# An Antibody on a Clostridium YetF Domain: Anatomy of an Interface

## The target and its site

The target is a YetF domain-containing protein from Clostridium; the chain shown may be only one domain of it. The binder is an antibody Fv, a heavy-chain and a light-chain variable domain. None of what follows has been tested at the bench: structures and outcomes alike are computed. Residues are numbered sequentially along each chain shown.

Target sequence: MPIIYVLDGHVNKNALTTSGKNKYWIEHELKKHHINSIKDVLIAMIDTQGQFVYQLYDKNEKEKGAKK

Starting design: VH: QVQLVQSGGEVKKPGASVKVSCKASGYSFRLRYISWVRQAPGQGLEWMGWINPSSGKTNYEQKFQGRVTMTTDTSTGTAYMELRSLTSDDTAVYYCARALTAEDIGYRFGFLLVWGQGTTVTVSS VL: DIQLTQSPDSLAVSLGERATINCKSSQSLFDSKRGINYLAWYQQKPGQPPKLLIYWASQRYSGVPDRFSGSGSGTDFTLTISSLQAEDVAVYYCQQYLQDPLTFGGGTKVDIK

The predicted pose of the binder on its target:
């Protein structure tokens, strides 16, 4: 069963707890890929093969869709 | 963190059009599909279509083809749904909701994470 | 198009007891390559928009209490509330997202007995 740990810039706390992991584990996994903020992460997950896969937001998206 | 704020309720006569706005906040607008879902009084949820703000591409449910137009304004982070040729059967609460697609890793997530507060449209003569 | 049939249409459950809601799909929602089912569950309280509870048939969304669980695969799915609380009075919907058009079940109203 694949497991999503970060979705839309937010940690899924239920996924961490069910997997016996904590917030430091997910931060460490992201740091291995030079990702320093969870808010930059569209999705981060473990697939059925146990591979850590992720997608980030485009840098330009951080400047749009906010305010008025 | 992310909110979808919709325009206020409207009362319309049959044959008129309505255009509902849905303003997104936060990082998510460009890579997040916006679906529009309506709910008639006392009824269930009915999907109307989605728009991809990044490309402007849409996919409308067959029932609404030719009557609905979904658009976005990326400079303001706002999605719009216009429904034309209204009848009393179109009386409903209209919701916008965001779904994700993670195209770089080949995952589609058509579940709806964040919903707007809803816009009531009443069509009466 | 994929049709979703929920049962029952309504149910009344004593406070603290188990509530069970079923959703049957006209087609399999299972993706064998990815090991997931394209089914979500939503809770809708009066005057409010729906809120996501469960995705991939069994994964709780962030912040959803652990008394909510989803199970099933293929065409038959279940939402279970293990110990009904007063704040769980709502209408519950299943939704498939395997393919467009996205479709919802007809809803199940849950009340306290």
């Amino acid at each position: 069963m694949p497991i999503i740990y970060v979705l839309d810039g937010h940690v899924n706390k239920n996924a961490l707890t069910t997997s016996g992991k904590n917030k430091y584990w997910i931060e460490h996994e992201l740091k291995k890929h030079h990702i320093n903020s969870i808010k930059d992460v569209l999705i981060a997950m473990i697939d059925t093969q146990g591979q850590f896969v992720y997608q980030l937001y485009d840098k330009n998206e951080k400047e749009k869709g906010a305010k008025k | 963190q992310v909110q979808l704020v919709q325009s206020g309720g409207e009362v319309k006569k049959p044959g008129a059009s309505v255009k509902v706005s849905c303003k997104a906040s936060g990082y998510s607008f460009r890579l997040r599909y916006i679906s529009w879902v309506r709910q008639a009084p006392g009824q269930g949820l009915e999907w109307m279509g989605w728009i991809n703000p990044s490309s402007g591409k849409t996919n409308y449910e067959q029932k609404f083809q030719g009557r609905v137009t979904m658009t976005t304004d990326t400079s303001t982070g706002t999605a719009y749904m216009e429904l034309r040729s209204l009848t009393s059967d179109d009386t409903a609460v209209y919701y916008c909701a965001r779904a994700l697609t993670a195209e770089d890793i080949g995952y589609r997530f058509g579940f709806l994470l964040v919903w707007g507060q809803g816009t009531t449209v009443t069509v009466s003569s | 198009d994929i049709q979703l049939t929920q049962s029952p249409d309504s149910l009344a459950v004593s406070l603290g007891e188990r509530a069970t809601i079923n959703c049957k799909s006209s087609q399999s929602l299972f993706d064998s390559k990815r090991g997931i089912n394209y089914l979500a569950w939503y809770q809708q309280k009066p005057g409010q928009p729906p809120k996501l509870l469960i995705y991939w048939a069994s994964q709780r969304y962030s912040g959803v209490p652990d008394r909510f669980s989803g199970s099933g695969s293929g065409t038959d799915f279940t939402l279970t509330i293990s110990s009904l609380q007063a704040e769980d009075v709502a209408v519950y919907y299943c939704q498939q997202y395997l393919q467009d058009p996205l479709t919802f079940g007809g809803g199940t109203k849950v009340d306290i007995k």

The site is built around strands. Target Ile3, Ile4, Leu7, Leu42, Ile43 and Met45 offer a greasy surface, with Asp8 and Asp47 adding negative charge beside it. Around this lie the N-terminal Met1 and Pro2, a polar stretch from His10 to Asn14, and a loop running from Tyr57 to Glu61.

In the starting model, the third heavy-chain loop (CDR-H3) covers the greasy centre with Leu100, Ile105, Tyr107, Phe109, Phe111 and Leu113, while heavy-chain Arg98 forms a salt bridge with target Asp8. The light chain covers the N-terminus and the Asn12–Asn14 stretch. Each design below is compared with the parent, the best design reached so far.

## The centre and the light-chain framework

The first design pairs heavy-chain Tyr107Leu, in CDR-H3, with light-chain Tyr55Phe, a framework position beside the second loop. Heavy-chain Tyr107Leu plus light-chain Tyr55Phe / the target: no effect predicted, and the parent stays. Leu107 still packs on target Met45, and Phe55 still packs on Ile4 but gives up the hydrogen bond to Asn12. Light-chain Gln59 gains one to the backbone of Ile4, which may offset that loss.

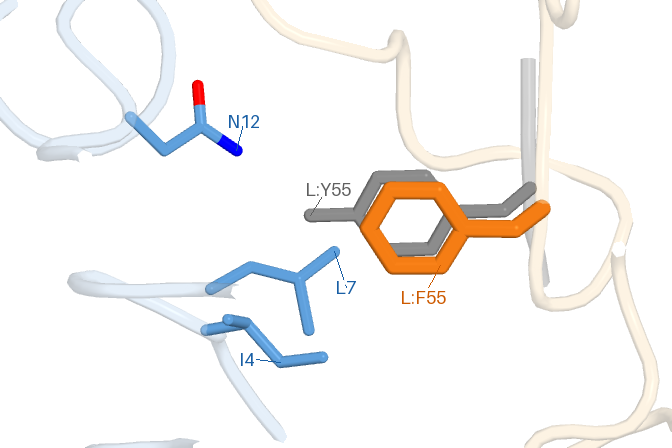
Light-chain Tyr55Phe beside target Ile4, Leu7 and Asn12, with the old side chain in gray, the new one in orange and the target's residues in blue. Dashes in these pictures mark polar contacts in a single prediction; some don't hold up in repeat predictions, and the text doesn't count them.

## The heavy-chain rim

Next come heavy-chain Leu31Ser and Arg32Ser in the first loop (CDR-H1), heavy-chain Asp104Lys in CDR-H3 and light-chain Ile36Val in the first light-chain loop (CDR-L1). This quadruple mutant should bind the target about as the parent does, by prediction, so the parent is kept. Ser31 gains a hydrogen bond to the backbone of target Asp58, but Ser32 finds no lasting partner and Lys104 loses its hold on Gln55. Val36 still packs on Pro2. The whole pose shifts, so no single mutation explains the balance.

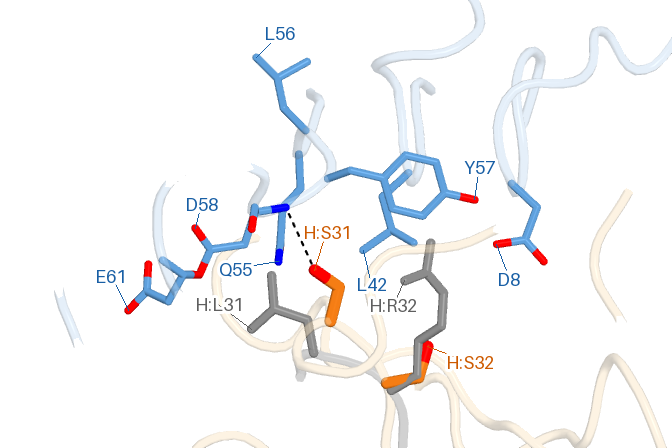
Heavy-chain Leu31Ser and Arg32Ser near target Asp8, Leu42, Gln55, Leu56, Tyr57, Asp58 and Glu61.

Heavy-chain Arg32Asn is then joined to heavy-chain Asp104Gln. Note on this pair: predicted binding stays put, and the parent with it. Asn32 makes only slight contact with target Leu42 and Tyr57, as Arg32 did. Gln104 keeps both the packing on Gln55 and the hydrogen bond made by the binder's own backbone. That bond probably depends little on which side chain is present.

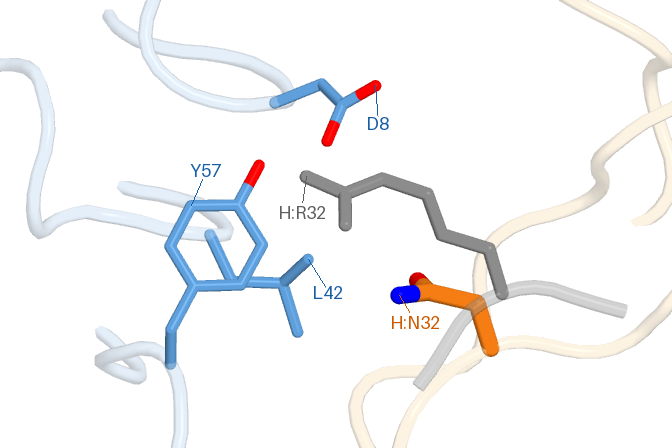
Heavy-chain Arg32Asn near target Asp8, Leu42 and Tyr57.

Heavy-chain Arg32Lys is tried alone. Carrying it, the binder is probably no different from the parent, which remains in place. Lys32 packs more firmly on target Tyr57, while neighbouring Arg30 lets go of Glu61. Both versions are positively charged, and the small gain and small loss may simply cancel.

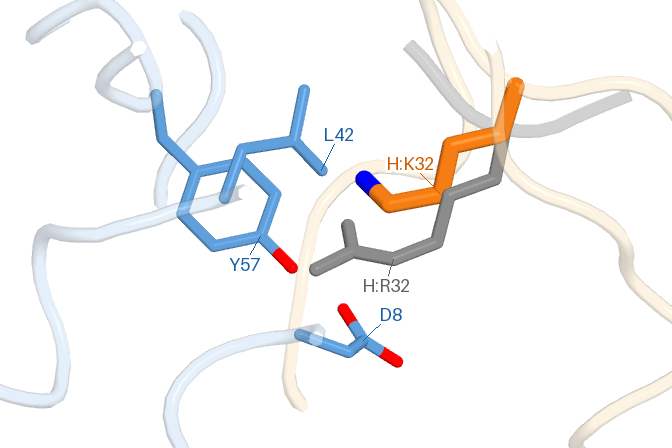
Heavy-chain Arg32Lys near target Asp8, Leu42 and Tyr57.

The following design combines heavy-chain Leu31Asn, Glu103Pro and Asp104Lys with light-chain Arg34Asn in CDR-L1. Swap in all four and the binder ends up stronger, by prediction; this design becomes the new parent. Leu31 had hardly met the target, but Asn31 packs on Leu42, Tyr57 and Asp58 and hydrogen-bonds to Asp58. Pro103 gives up a backbone hydrogen bond to Gln55, Lys104 keeps its own, and light-chain Asn34 stays at the margin near Pro2 and Thr48. Tyr107 also gains packing on Pro2 and a hydrogen bond to the backbone of Thr48. A polar side chain plausibly suits the polar rim better than leucine, though the four mutations are not separated.

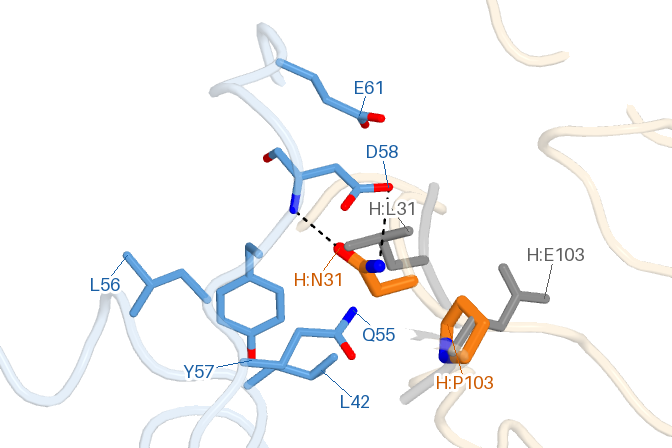
Heavy-chain Leu31Asn and Glu103Pro near target Leu42, Gln55, Leu56, Tyr57, Asp58 and Glu61.

## The greasy core

Two CDR-H3 mutations come together here: heavy-chain Leu100Glu and Tyr107Phe. Tagged with both, the binder is predicted to bind the target far less readily, and the parent stays. In the parent, Leu100 sits among target Leu7, Asp8, Leu42 and Ile43, and Tyr107 among Pro2, Met45, Asp47 and Thr48. The model of the mutant is too uncertain to read new contacts from. Glutamate would bring negative charge to a greasy patch beside Asp8, a likely source of trouble, but the pair cannot be split.

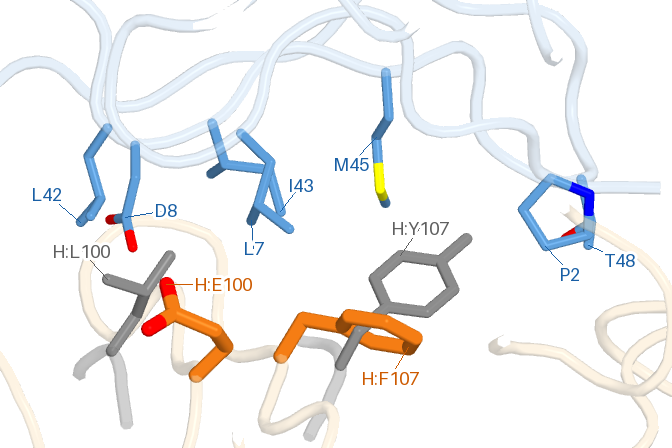
Heavy-chain Leu100Glu and Tyr107Phe near target Pro2, Leu7, Asp8, Leu42, Ile43, Met45 and Thr48.

Heavy-chain Phe109Leu, also in CDR-H3, is paired with light-chain Arg60Leu in the second light-chain loop (CDR-L2). The pair / the target: favorable, by prediction, and both mutations are carried forward. Leu109 holds Ile43 but drops Ile4, which light-chain Gln59 now covers. Leu60 keeps its backbone hydrogen bond to Asn12 and adds packing on Asn14. Losing a positive charge near target Lys13 may help, though the credit cannot be divided.

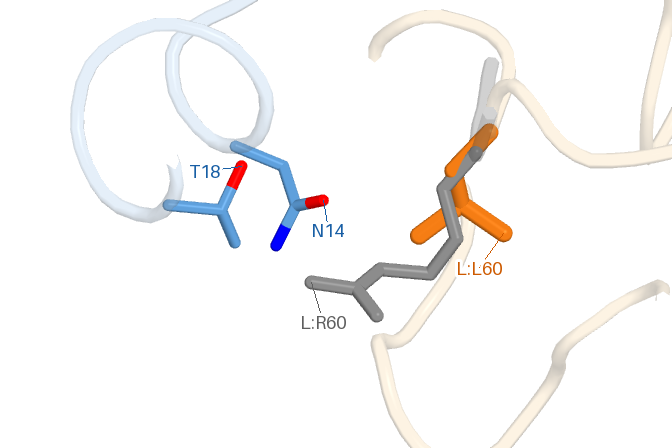
Light-chain Arg60Leu near target Asn14 and Thr18.

Four mutations follow: heavy-chain Tyr107Lys and Leu113Thr, and light-chain Tyr55Ile and Tyr61Met. The quadruple mutant should bind the target far less avidly than the parent, which is retained. Lys107 keeps Met45 but loses Pro2 and Asp47; Thr113 loses Leu7; Ile55 has only loose contact with Ile4 and Leu7. Met61 still packs on Leu7. The likeliest common thread is lost greasy and aromatic surface, without a verdict on any one position.

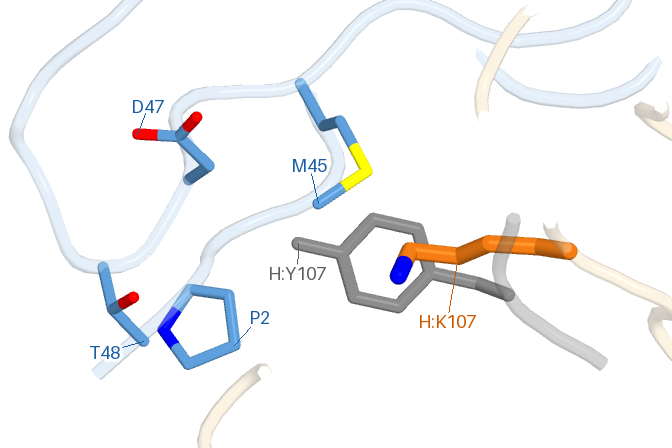
Heavy-chain Tyr107Lys near target Pro2, Met45, Asp47 and Thr48.

## The second light-chain loop and its neighbours

Heavy-chain Arg30Asn, in CDR-H1, is combined with light-chain Gln59Trp, in CDR-L2. Note on this pair: predicted binding goes down, and the parent stands. Asn30 actually gains packing on target Asp58 and a hydrogen bond to its backbone. Trp59 packs on Pro2, Ile3 and Ile4 but loses the hydrogen bond Gln59 made to Ile4. The pose moves, and light-chain Leu60 loses both Asn12 and Asn14. The bulk of tryptophan may drive that shift, but this design cannot prove it.

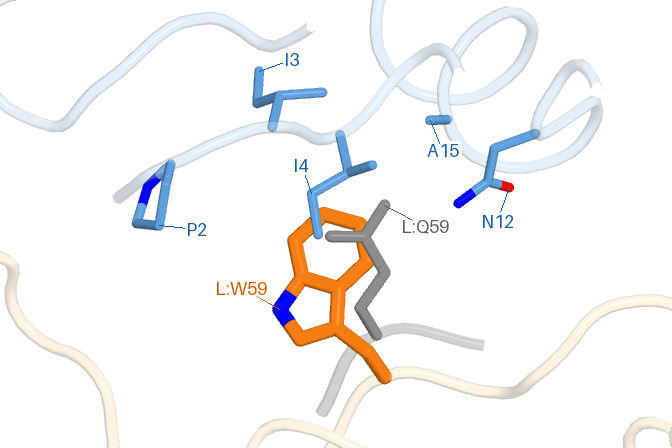
Light-chain Gln59Trp near target Pro2, Ile3, Ile4, Asn12 and Ala15.

Light-chain Tyr61Arg, in the same loop, stands alone. Carrying it, the binder is probably far weaker than the parent, which is kept. Tyr61 packs on target Leu7; Arg61 finds no stable partner. The pose shifts, and heavy-chain Ile105, Tyr107 and Leu109 lose contacts with Tyr54, Asp47 and Ile43. A large charged side chain probably fits poorly beside a greasy leucine.

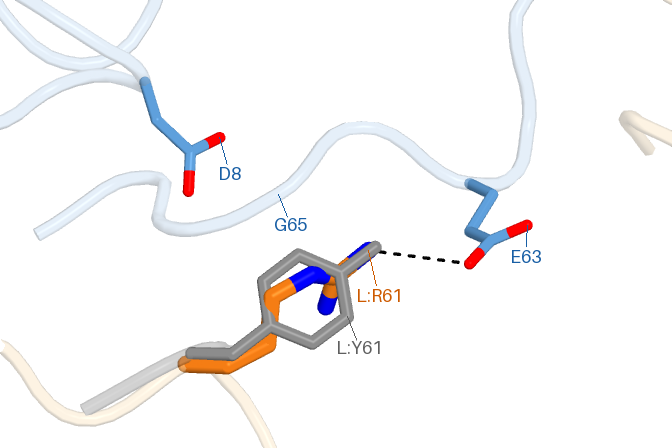
Light-chain Tyr61Arg, with the old binder laid onto the new pose, near target Asp8, Glu63 and Gly65.

## The tyrosine, the lysine and the loop between

Heavy-chain Ser54Ala, in the second loop, is paired with heavy-chain Tyr107Phe. Swap in both and the binder ends up weaker, by prediction, so the parent remains. Residue 54 touches nothing on the target before or after. Phe107 keeps Pro2 and Met45 but loses Asp47. The missing hydroxyl is a reasonable suspect, though the pair leaves some doubt.

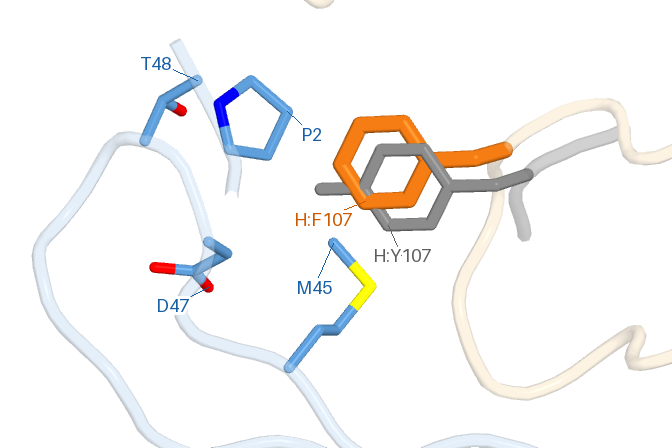
Heavy-chain Tyr107Phe near target Pro2, Met45, Asp47 and Thr48.

Heavy-chain Lys104Leu, in CDR-H3, is joined to light-chain Leu60Arg, which restores the starting residue. Tagged with both, the binder is expected to bind the target less readily, and the parent is unchanged. Leu104 keeps its packing and backbone hydrogen bond to target Gln55. Arg60, by contrast, loses firm contact with Asn12 and Asn14, and Tyr107 loses Asp47. The contacts point more towards position 60, but do not settle it.

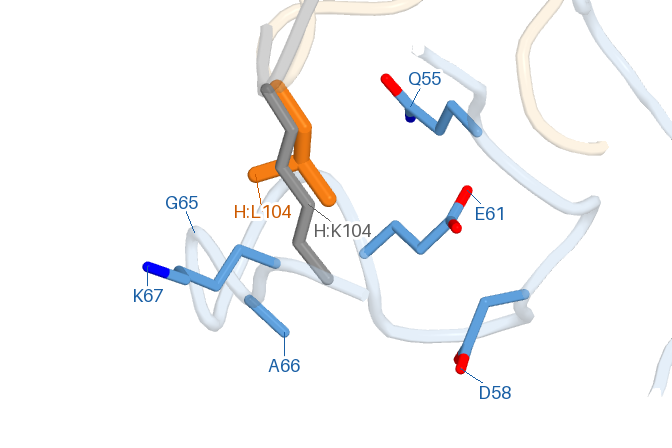
Heavy-chain Lys104Leu near target Gln55, Asp58, Glu61, Gly65, Ala66 and Lys67.

Heavy-chain Ala102Gln is added to heavy-chain Tyr107Phe, both in CDR-H3. The pair / the target: unfavorable, by prediction, and the parent holds. Ala102 grazes target Leu42, Ile43 and Gln55; Gln102 settles on nothing. Phe107 keeps only Met45. With the pose shifted, Asn31, Ile105 and Leu113 lose Leu42, Tyr54 and Leu7 respectively. The larger, polar Gln102 may disturb the loop, but either mutation could contribute.

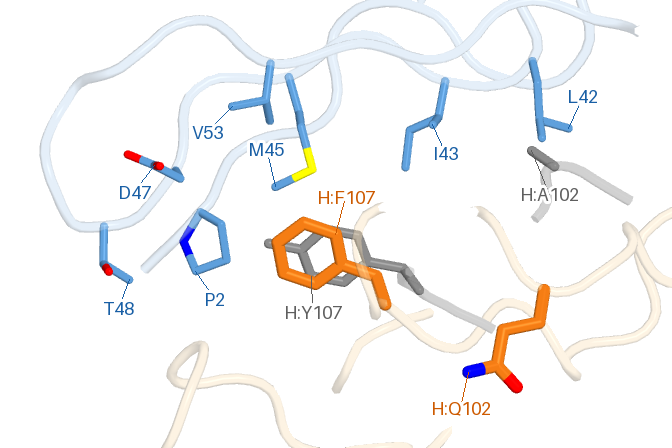
Heavy-chain Tyr107Phe and Ala102Gln near target Pro2, Leu42, Ile43, Met45, Asp47, Thr48 and Val53.

## The first light-chain loop

Light-chain Ile36Tyr, in CDR-L1, is a single mutation. The mutant should bind the target less avidly than the parent, which is therefore kept. Tyr36 still packs on target Pro2, as Ile36 did, but heavy-chain Tyr107 loses its place there. The larger ring probably crowds a spot that two residues share.

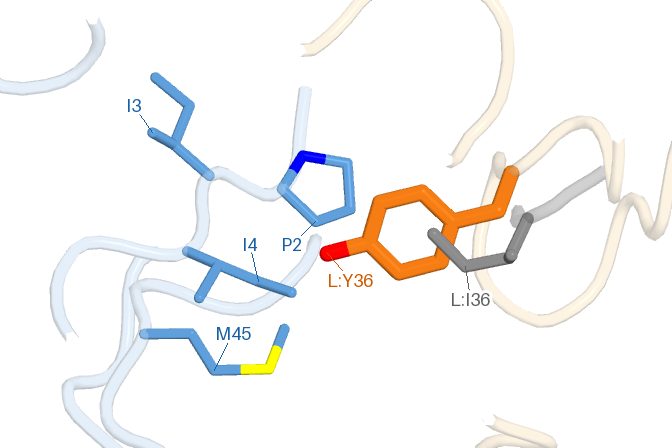
Light-chain Ile36Tyr near target Pro2, Ile3, Ile4 and Met45.

One position earlier comes light-chain Gly35Lys, also alone. Note on Gly35Lys: predicted binding goes up, and the mutation is carried forward. Gly35 barely reaches target Thr48, whereas Lys35 packs on it. Heavy-chain Asn31 gains packing on Asp58 while Arg32 gives up Tyr57. The simplest inference is that a long side chain fills space glycine leaves empty.

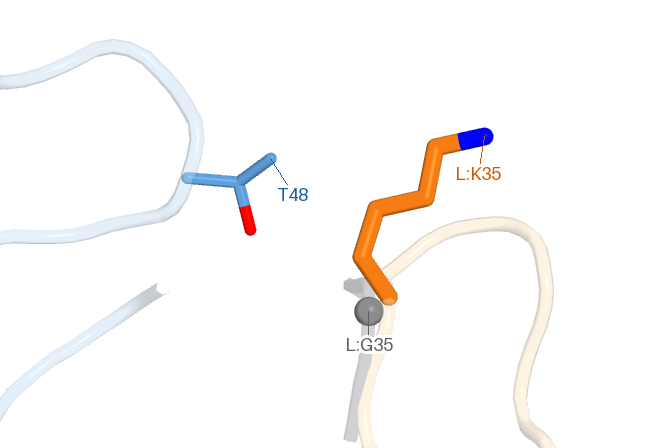
Light-chain Gly35Lys near target Thr48.

Light-chain Ile36Val is then combined with light-chain Tyr61His in CDR-L2. Carrying both, the binder is probably stronger than the parent, and it becomes the new one. Val36 keeps target Pro2 but drops Met1. His61 trades packing on Leu7 for light contact with Asn12 and Asn14, and heavy-chain Leu113 gains Asp8. These contacts do not clearly explain the gain, nor show which mutation brings it.

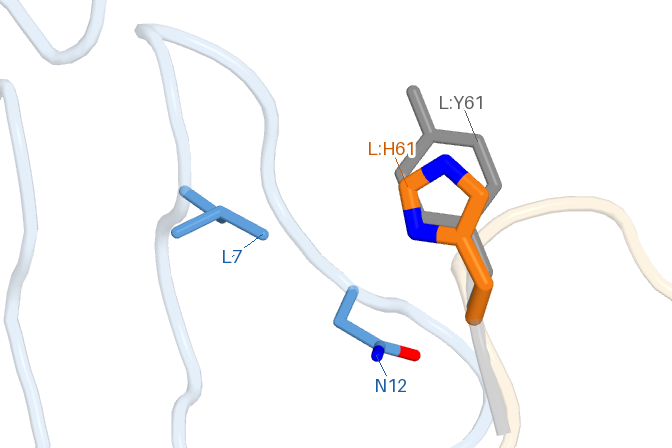
Light-chain Tyr61His near target Leu7 and Asn12.

## The charged anchors

Heavy-chain Arg98Tyr, in CDR-H3, is paired with light-chain Gln59Ile. Swap in both and the binder ends up predicted to bind just like the parent, which is retained. Tyr98 replaces the salt bridge to target Asp8 with a hydrogen bond and packing. Ile59 loses Ile3 and Ile4 but picks up Met1. Tyrosine's polar, aromatic side chain may compensate for the lost charge, and the other contact changes are mixed.

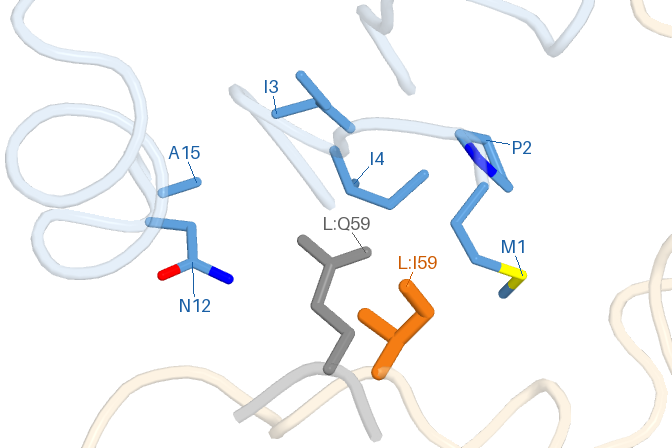
Light-chain Gln59Ile near target Met1, Pro2, Ile3, Ile4, Asn12 and Ala15.

Heavy-chain Lys104Arg is tested singly. Tagged with it, the binder is expected to bind the target as before, so the parent stays. Lys104 packs on Gln55 and makes a backbone hydrogen bond to it; Arg104 holds neither in the model, and Asn31 loses Tyr57. The contacts alone would suggest a drop, so they leave this result unexplained.

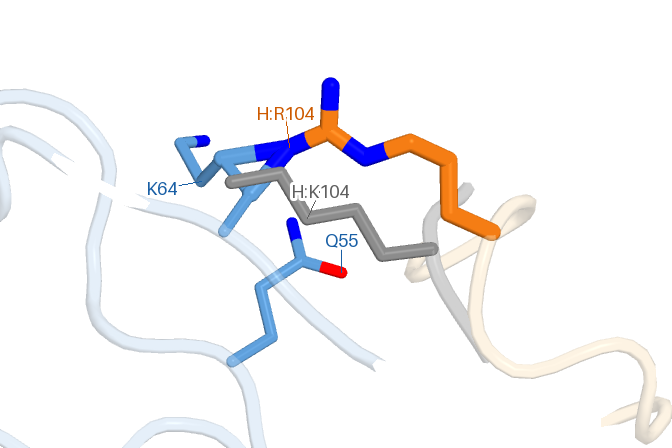
Heavy-chain Lys104Arg near target Gln55 and Lys64.

## The finished interface

The overall best is the design that brought in light-chain Val36 and His61, predicted to be far better than the start. It also carries heavy-chain Asn31, Pro103, Lys104 and Leu109, and light-chain Asn34, Lys35 and Leu60.

Final design: VH: QVQLVQSGGEVKKPGASVKVSCKASGYSFRNRYISWVRQAPGQGLEWMGWINPSSGKTNYEQKFQGRVTMTTDTSTGTAYMELRSLTSDDTAVYYCARALTAPKIGYRLGFLLVWGQGTTVTVSS VL: DIQLTQSPDSLAVSLGERATINCKSSQSLFDSKNKVNYLAWYQQKPGQPPKLLIYWASQLHSGVPDRFSGSGSGTDFTLTISSLQAEDVAVYYCQQYLQDPLTFGGGTKVDIK

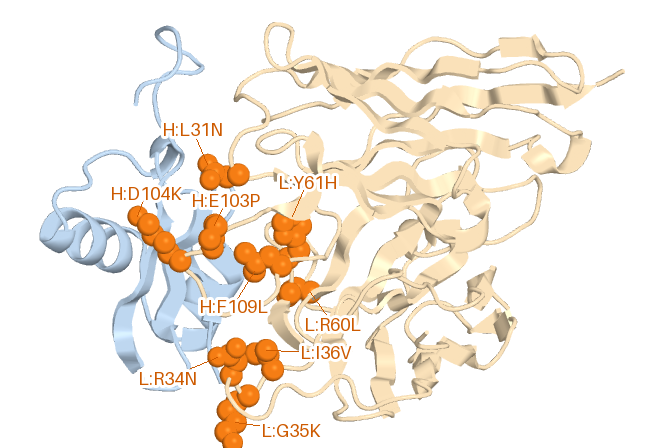
The whole final complex, with the target in pale blue, the binder in pale orange and the side chains that differ from the start as orange spheres.

## What this target wants from a binder

The predictions favor a greasy CDR-H3 centre. Heavy-chain Leu100, Ile105, Leu109, Phe111 and Leu113 cover target Leu7, Leu42 and Ile43, and glutamate at 100 or threonine at 113 appears only in designs that fall far behind. Position 107 seems best as tyrosine, which reaches Pro2, Met45, Asp47 and Thr48. Leucine there was neutral in the starting context, while phenylalanine and lysine appear only in weaker designs, always with company.

Near target Asp8, heavy-chain Arg98 offers a matching positive charge, and Arg32 joins it in the final model. Neither is clearly essential: position 32 tolerates several polar residues, and Tyr98 is neutral alongside another mutation. At the rim, a small polar residue such as Asn31 suits Tyr57 and Asp58. Position 104 is forgiving, with lysine and arginine predicted equivalent.

On the light chain, the clearest lessons come from single mutations: lysine at 35 to reach Thr48, no bulky tyrosine at 36, where valine or isoleucine suits Pro2, and no arginine at 61. Leucine at 60 looks better than arginine beside Asn12 and Asn14, though both comparisons involved a second mutation. Tyr55 and Gln59 tie the light chain to Ile4. Tryptophan at 59 is best avoided on present evidence, with the same caution about its partner.